# A nanobody against the helix and strand edge of a Dyella BON domain

An arginine projected from a helix at the centre of this site, with the nanobody's CDR1 and CDR3 loops both resting against it. The target was a BON domain-containing protein from Dyella, possibly a single domain of it. All structures and mutation effects were computed predictions, and none was measured.

Target sequence: MRLRMMAGLAIWVAGQALAFQAAPAPTHQAASQIHSSADAQLQASVRRAIANDASLSDAGHRVVVIVSDSAVVLRGRVQDDAEKSRIDMLVRSVSGVKEVTDELDVKQ

Starting nanobody: EVQLVESGGRLVRTGGSLRLSCAASGRNSSLAFMGWFRQAPGKEREVVAAIDLSNGHTWHADFVKGRFTISRDNAKNTVYLQMNSLKPEDTAVYYCAAADKRRPNSAYAYWGQGTQVTVSS

Numbering is sequential along each chain, without an antibody scheme. At the start, binder Phe33, Ala107 and Tyr108 surrounded that arginine, target Arg92. CDR2 lay along the target from Asp81 to Met89, and framework residues Phe37 and Val47 covered target Ser93.

## CDR2 and the target helix

The first design combined H57L and Y108Q, and predicted affinity fell far below that of the start. Binder His57 had rested on target Asp81 and Ala82, and binder Tyr108 on target Arg92. With both rings replaced, the nanobody could not be placed reliably.

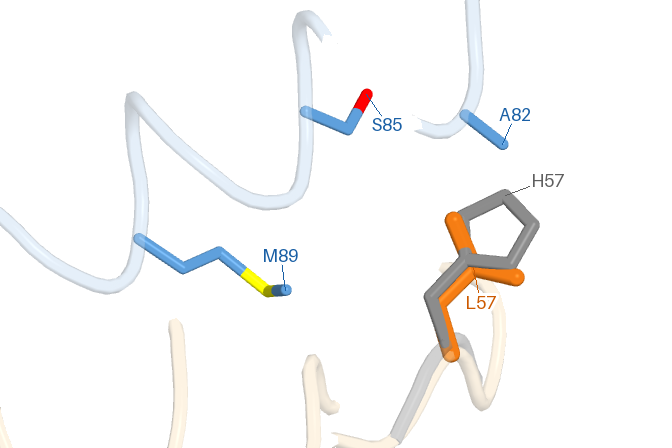
H57L near target Ala82, Ser85 and Met89, with the old binder overlaid on the new pose (old side chain gray, new orange, target residues blue). Only one of the repeated predictions is pictured each time, with dashes for its possible hydrogen bonds; the description keeps to bonds found in a majority of the models.

D52L with W59E also brought a large predicted loss. Binder Asp52 and Trp59 had hydrogen-bonded to target Ser85 and Asp53, respectively. No dependable pose emerged to show what replaced those bonds.

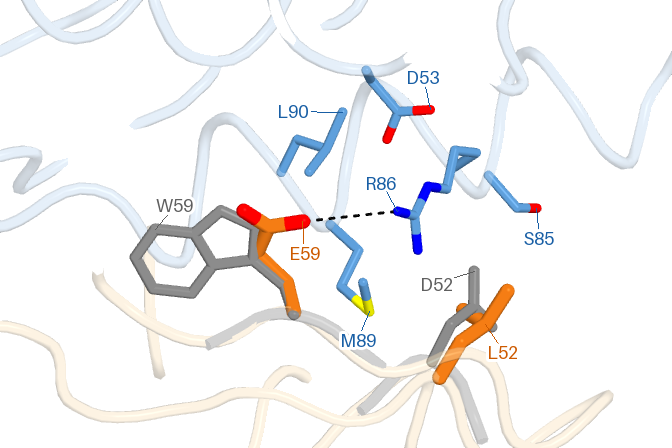
W59E and D52L near target Asp53, Ser85 and Arg86, with the old binder overlaid.

Pairing F33Y with W59E made predicted binding much stronger, and both mutations were carried forward. Binder Tyr33 kept the ring's contacts with target Asp88, Met89 and Arg92 while adding a hydrogen bond to Asp88. Binder Glu59 formed a salt bridge with target Arg86, despite lying near the target's negatively charged Asp53. Elsewhere, hydrogen bonds to target Ser85 gave way to new ones with Ser93 and Ser95. The added hydroxyl and the salt bridge were both plausible contributors.

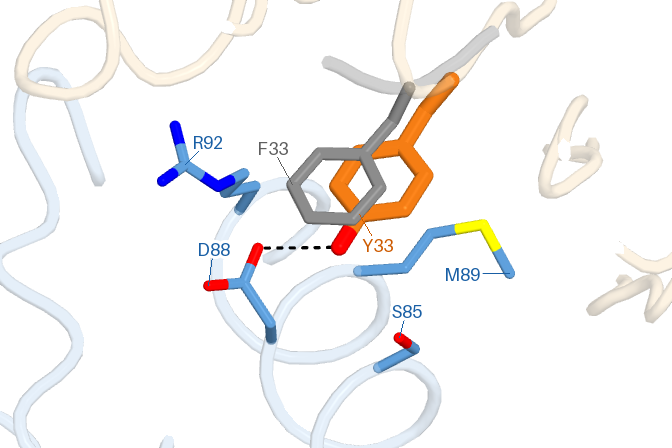
F33Y among target Ser85, Asp88, Met89 and Arg92.

## CDR3 and the strand edge

Adding D52E and P104A to the best design so far was predicted to be very damaging. Binder Asp52 had only grazed the helix, while the backbone of Pro104 had hydrogen-bonded to target Arg92. Proline's rigidity may have helped shape CDR3, but the new pose was too uncertain to tell.

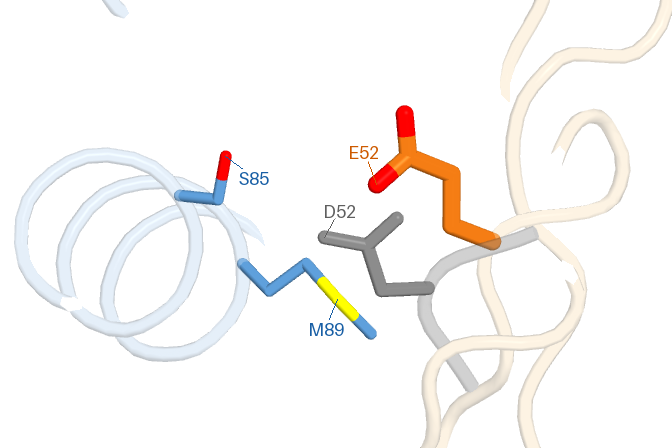
D52E beside target Ser85 and Met89.

With E59W and A107G, predicted affinity decreased sharply. Binder Trp59 exchanged the salt bridge for a hydrogen bond to target Asp53 and packing against Arg86 and Leu90. Binder Ala107 had nestled among target Arg92, Val97 and Lys98, bonding backbone to backbone with Lys98, whereas glycine hardly reached them. Losing the methyl group and gaining flexibility probably loosened this contact.

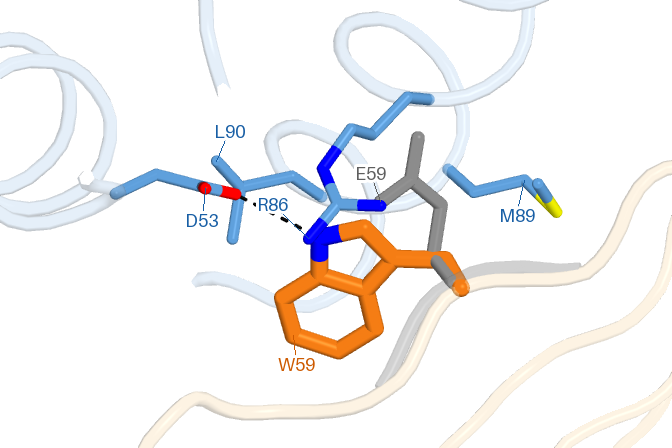
E59W near target Asp53, Arg86 and Leu90, with the old binder overlaid.

N105T and A107D together gave much weaker predicted binding. Binder Asn105 and Ala107 had made backbone hydrogen bonds with target Val100 and Lys98, respectively. A carboxylate may have fitted poorly in alanine's snug position, though there was no reliable pose to support this.

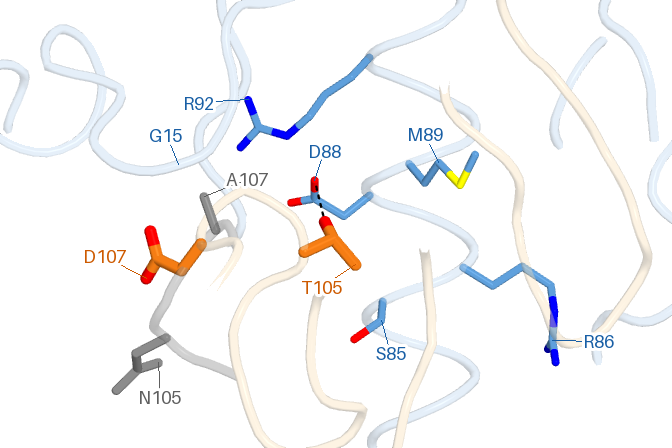
A107D and N105T with target Asp88, Met89 and Arg92, with the old binder overlaid.

The design carrying Y33W and A107E suffered a large predicted loss and had no trustworthy pose. It enlarged two binder side chains that had flanked target Arg92 and removed the hydroxyl bonded to target Asp88. Crowding at either position was a possible cause.

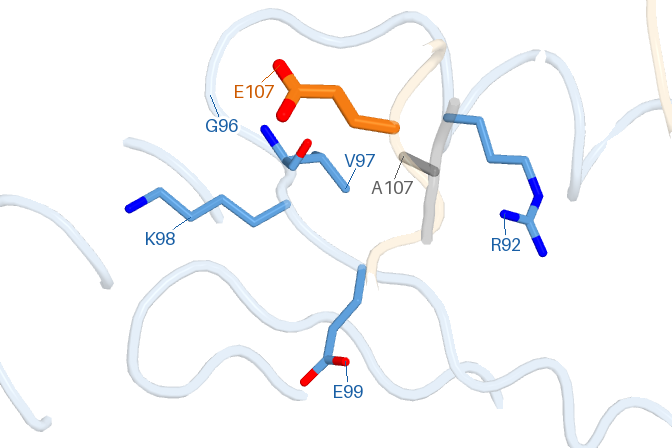
A107E beside target Arg92, Val97, Lys98 and Glu99.

## The helix face around Asp88 and Met89

Y33F with I51W decreased predicted affinity. Binder Phe33 preserved the ring's packing but could not hydrogen-bond to target Asp88. Binder residue 51 merely brushed target Met89 before and after, so the missing hydroxyl seemed the likelier cause, although a bulky tryptophan could also have disturbed the nanobody itself.

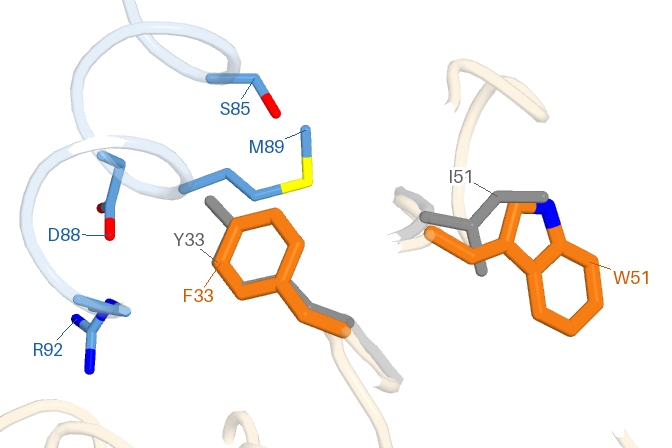
Y33F and I51W with target Ser85, Asp88, Met89 and Arg92.

Predicted binding was far weaker after D52L and E59Y. Binder Leu52 found no lasting contact, and Tyr59 lay against target Arg86 and Met89 without a salt bridge. Binder Glu44 also lost its hydrogen bond to target Ser95, and binder Ala107 its contact with target Val97. Leaving Arg86 without an acidic partner may have contributed.

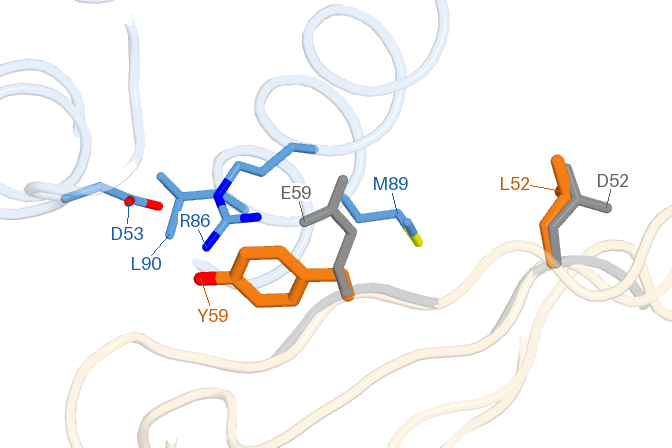
E59Y and D52L near target Asp53, Arg86 and Met89, with the old binder overlaid.

Y33W plus T58S was predicted to be strongly damaging. Binder Trp33 kept only target Met89, giving up Asp88 and Arg92, and binder Ser58 lost threonine's faint contact with the helix. Binder Glu44 switched from target Ser95 to a salt bridge with target Arg48, suggesting that the nanobody had shifted, perhaps to accommodate the larger ring.

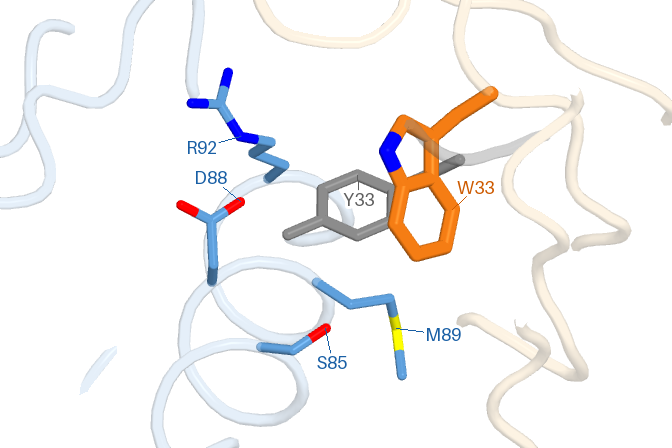
Y33W among target Ser85, Asp88, Met89 and Arg92.

## The Arg86 side of the helix

H57D with A107G lowered predicted affinity steeply and left the pose unresolved. Binder His57 had hydrogen-bonded to target Arg86, and binder Ala107 had held the loop beside the target strand. Both designs containing Gly107 had now fared badly, although neither tested it alone.

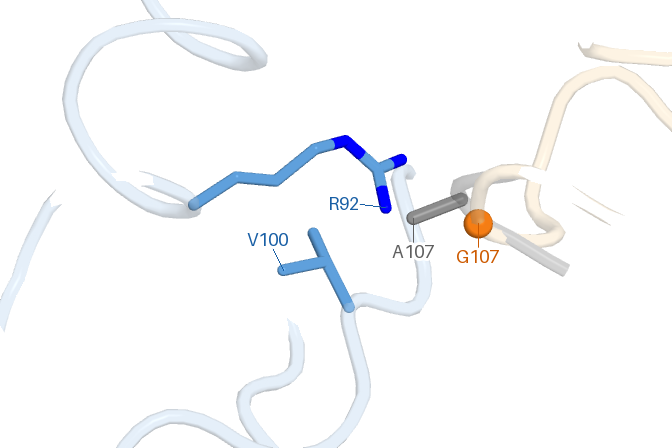
A107G near target Arg92 and Val100, with the old binder overlaid.

H57D with A32I produced a predicted gain and became the best design so far. Binder Asp57 turned the hydrogen bond with target Arg86 into a salt bridge, a natural match for an arginine. The backbone of binder Thr58 also bonded to Arg86, and binder Tyr33 to the backbone of target Ser85. Binder residue 32 had no steady target contact in either form, so any effect there was presumably indirect. The contrast with the preceding design cast further suspicion on Gly107.

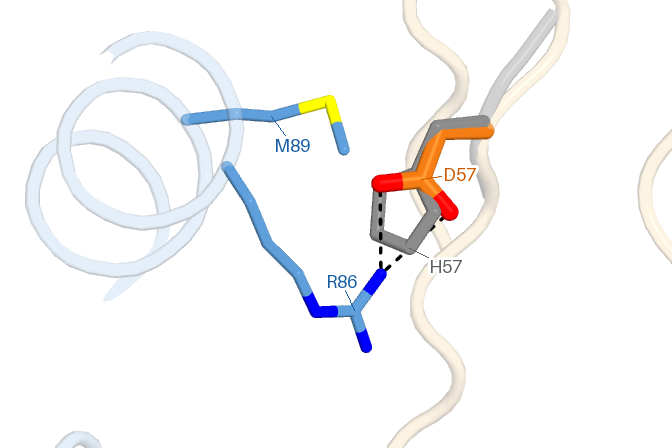
H57D beside target Arg86 and Met89.

A50L and D57Q led to a large predicted loss. Binder Gln57 left target Arg86 to hydrogen-bond with Ser85 and the Ala82 backbone, while binder Leu50 reached beyond target Met89 to Ser93. Backbone hydrogen bonds involving target Arg92, Ser95 and Val100 disappeared. The lost charge, the extra bulk or both may have displaced the nanobody.

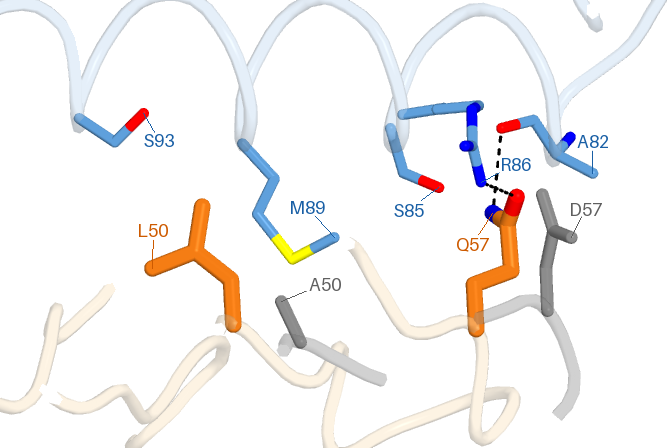
D57Q and A50L with target Ala82, Ser85, Arg86, Met89 and Ser93.

E59W with S106V was predicted to be advantageous, and both mutations were kept. Binder Trp59 retained contact with target Leu90, shedding both the salt bridge to Arg86 and the like-charge approach to Asp53. With binder Asp57 now serving Arg86, a second acid may have been dispensable. The earlier E59W design had lacked Asp57 and carried Gly107. Binder residue 106 made the same backbone bond to target Arg92 as before, so the contacts did not explain any contribution from valine.

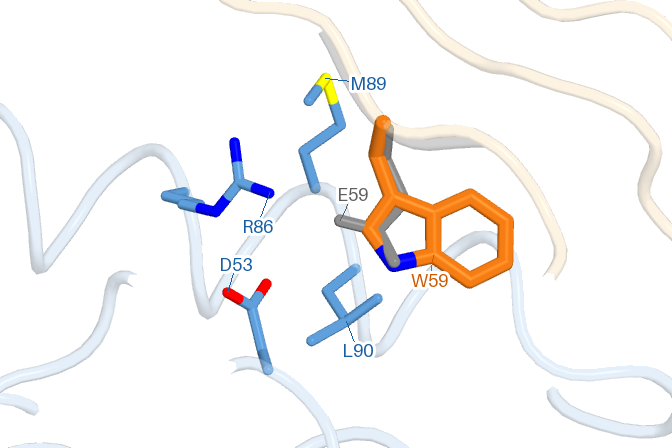
E59W near target Asp53, Arg86, Met89 and Leu90, with the old binder overlaid.

## CDR1 against the helix

Predicted affinity decreased greatly with Y33F and D57V. Binder Phe33 stayed packed but lost the hydrogen bonds to target Ser85 and Asp88. Binder Val57 settled against target Ala82 and Ser85 in place of the salt bridge, and CDR3 lost contacts with target Val97 and Val100. Nonpolar packing apparently could not replace these polar interactions.

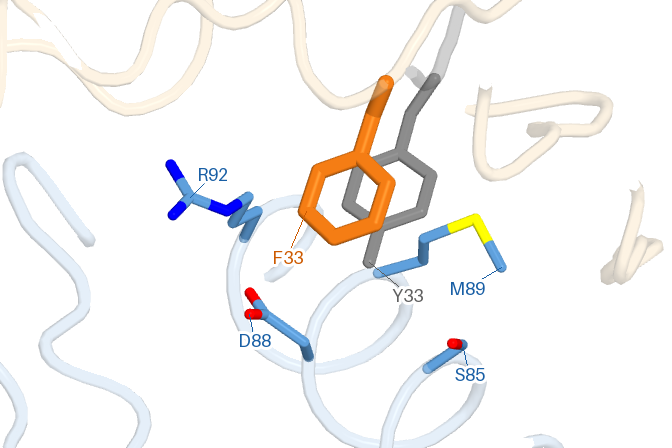
Y33F among target Ser85, Asp88, Met89 and Arg92.

Y33Q together with N105L made predicted binding much weaker, with no credible pose. Glutamine removed the binder ring that had spanned target Asp88, Met89 and Arg92. Binder Asn105 had bonded to target Val100 through its backbone, so leucine's part was unclear.

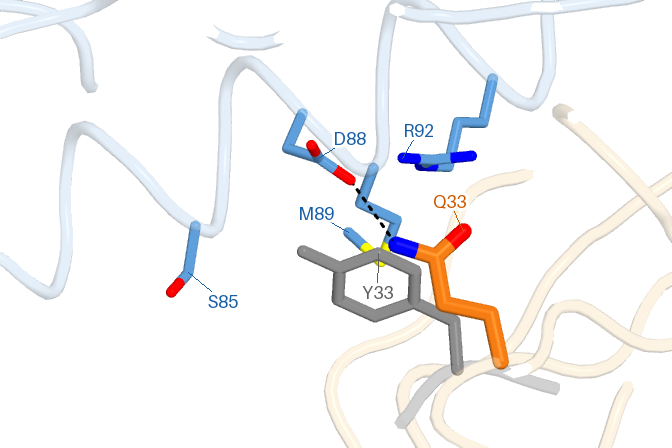
Y33Q with target Ser85, Asp88, Met89 and Arg92.

## The whole interface

The best design overall carried A32I, F33Y, H57D and S106V, with position 59 back at its starting tryptophan. Its predicted binding was far stronger than that of the start, and its interface was modelled with confidence.

Final nanobody: EVQLVESGGRLVRTGGSLRLSCAASGRNSSLIYMGWFRQAPGKEREVVAAIDLSNGDTWHADFVKGRFTISRDNAKNTVYLQMNSLKPEDTAVYYCAAADKRRPNVAYAYWGQGTQVTVSS

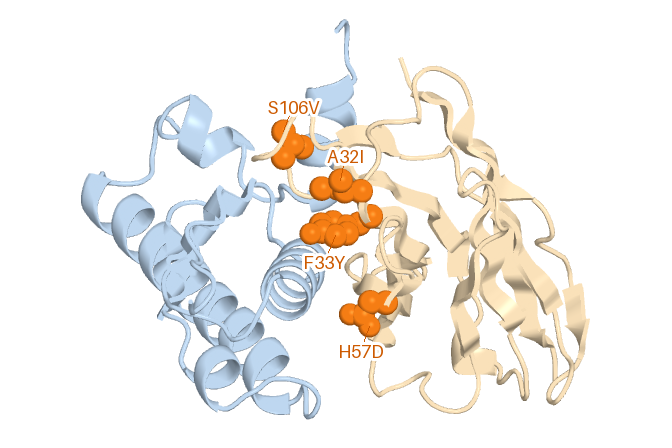
The final complex, with the target pale blue, the binder pale orange and side chains that differ from the start as orange spheres.

Because mutations came in pairs, preferences at single positions remained inferences. On the helix, the predictions favored tyrosine at binder position 33, with its ring against target Met89 and Arg92 and its hydroxyl toward Asp88. They also favored an acidic partner for target Arg86, best supplied by binder Asp57 while binder Trp59 covered target Leu90. Toward the strand, they favored alanine at binder position 107, within a CDR3 whose backbone bonded to target Arg92, Lys98 and Val100. Binder Ala50 on target Met89, and binder Phe37, Val47 and Tyr108 around target Ser93, completed the packing.

The predictions disfavored designs with phenylalanine, tryptophan or glutamine in place of binder Tyr33, glycine or an acid at position 107, or a neutral replacement for the only acid paired with target Arg86.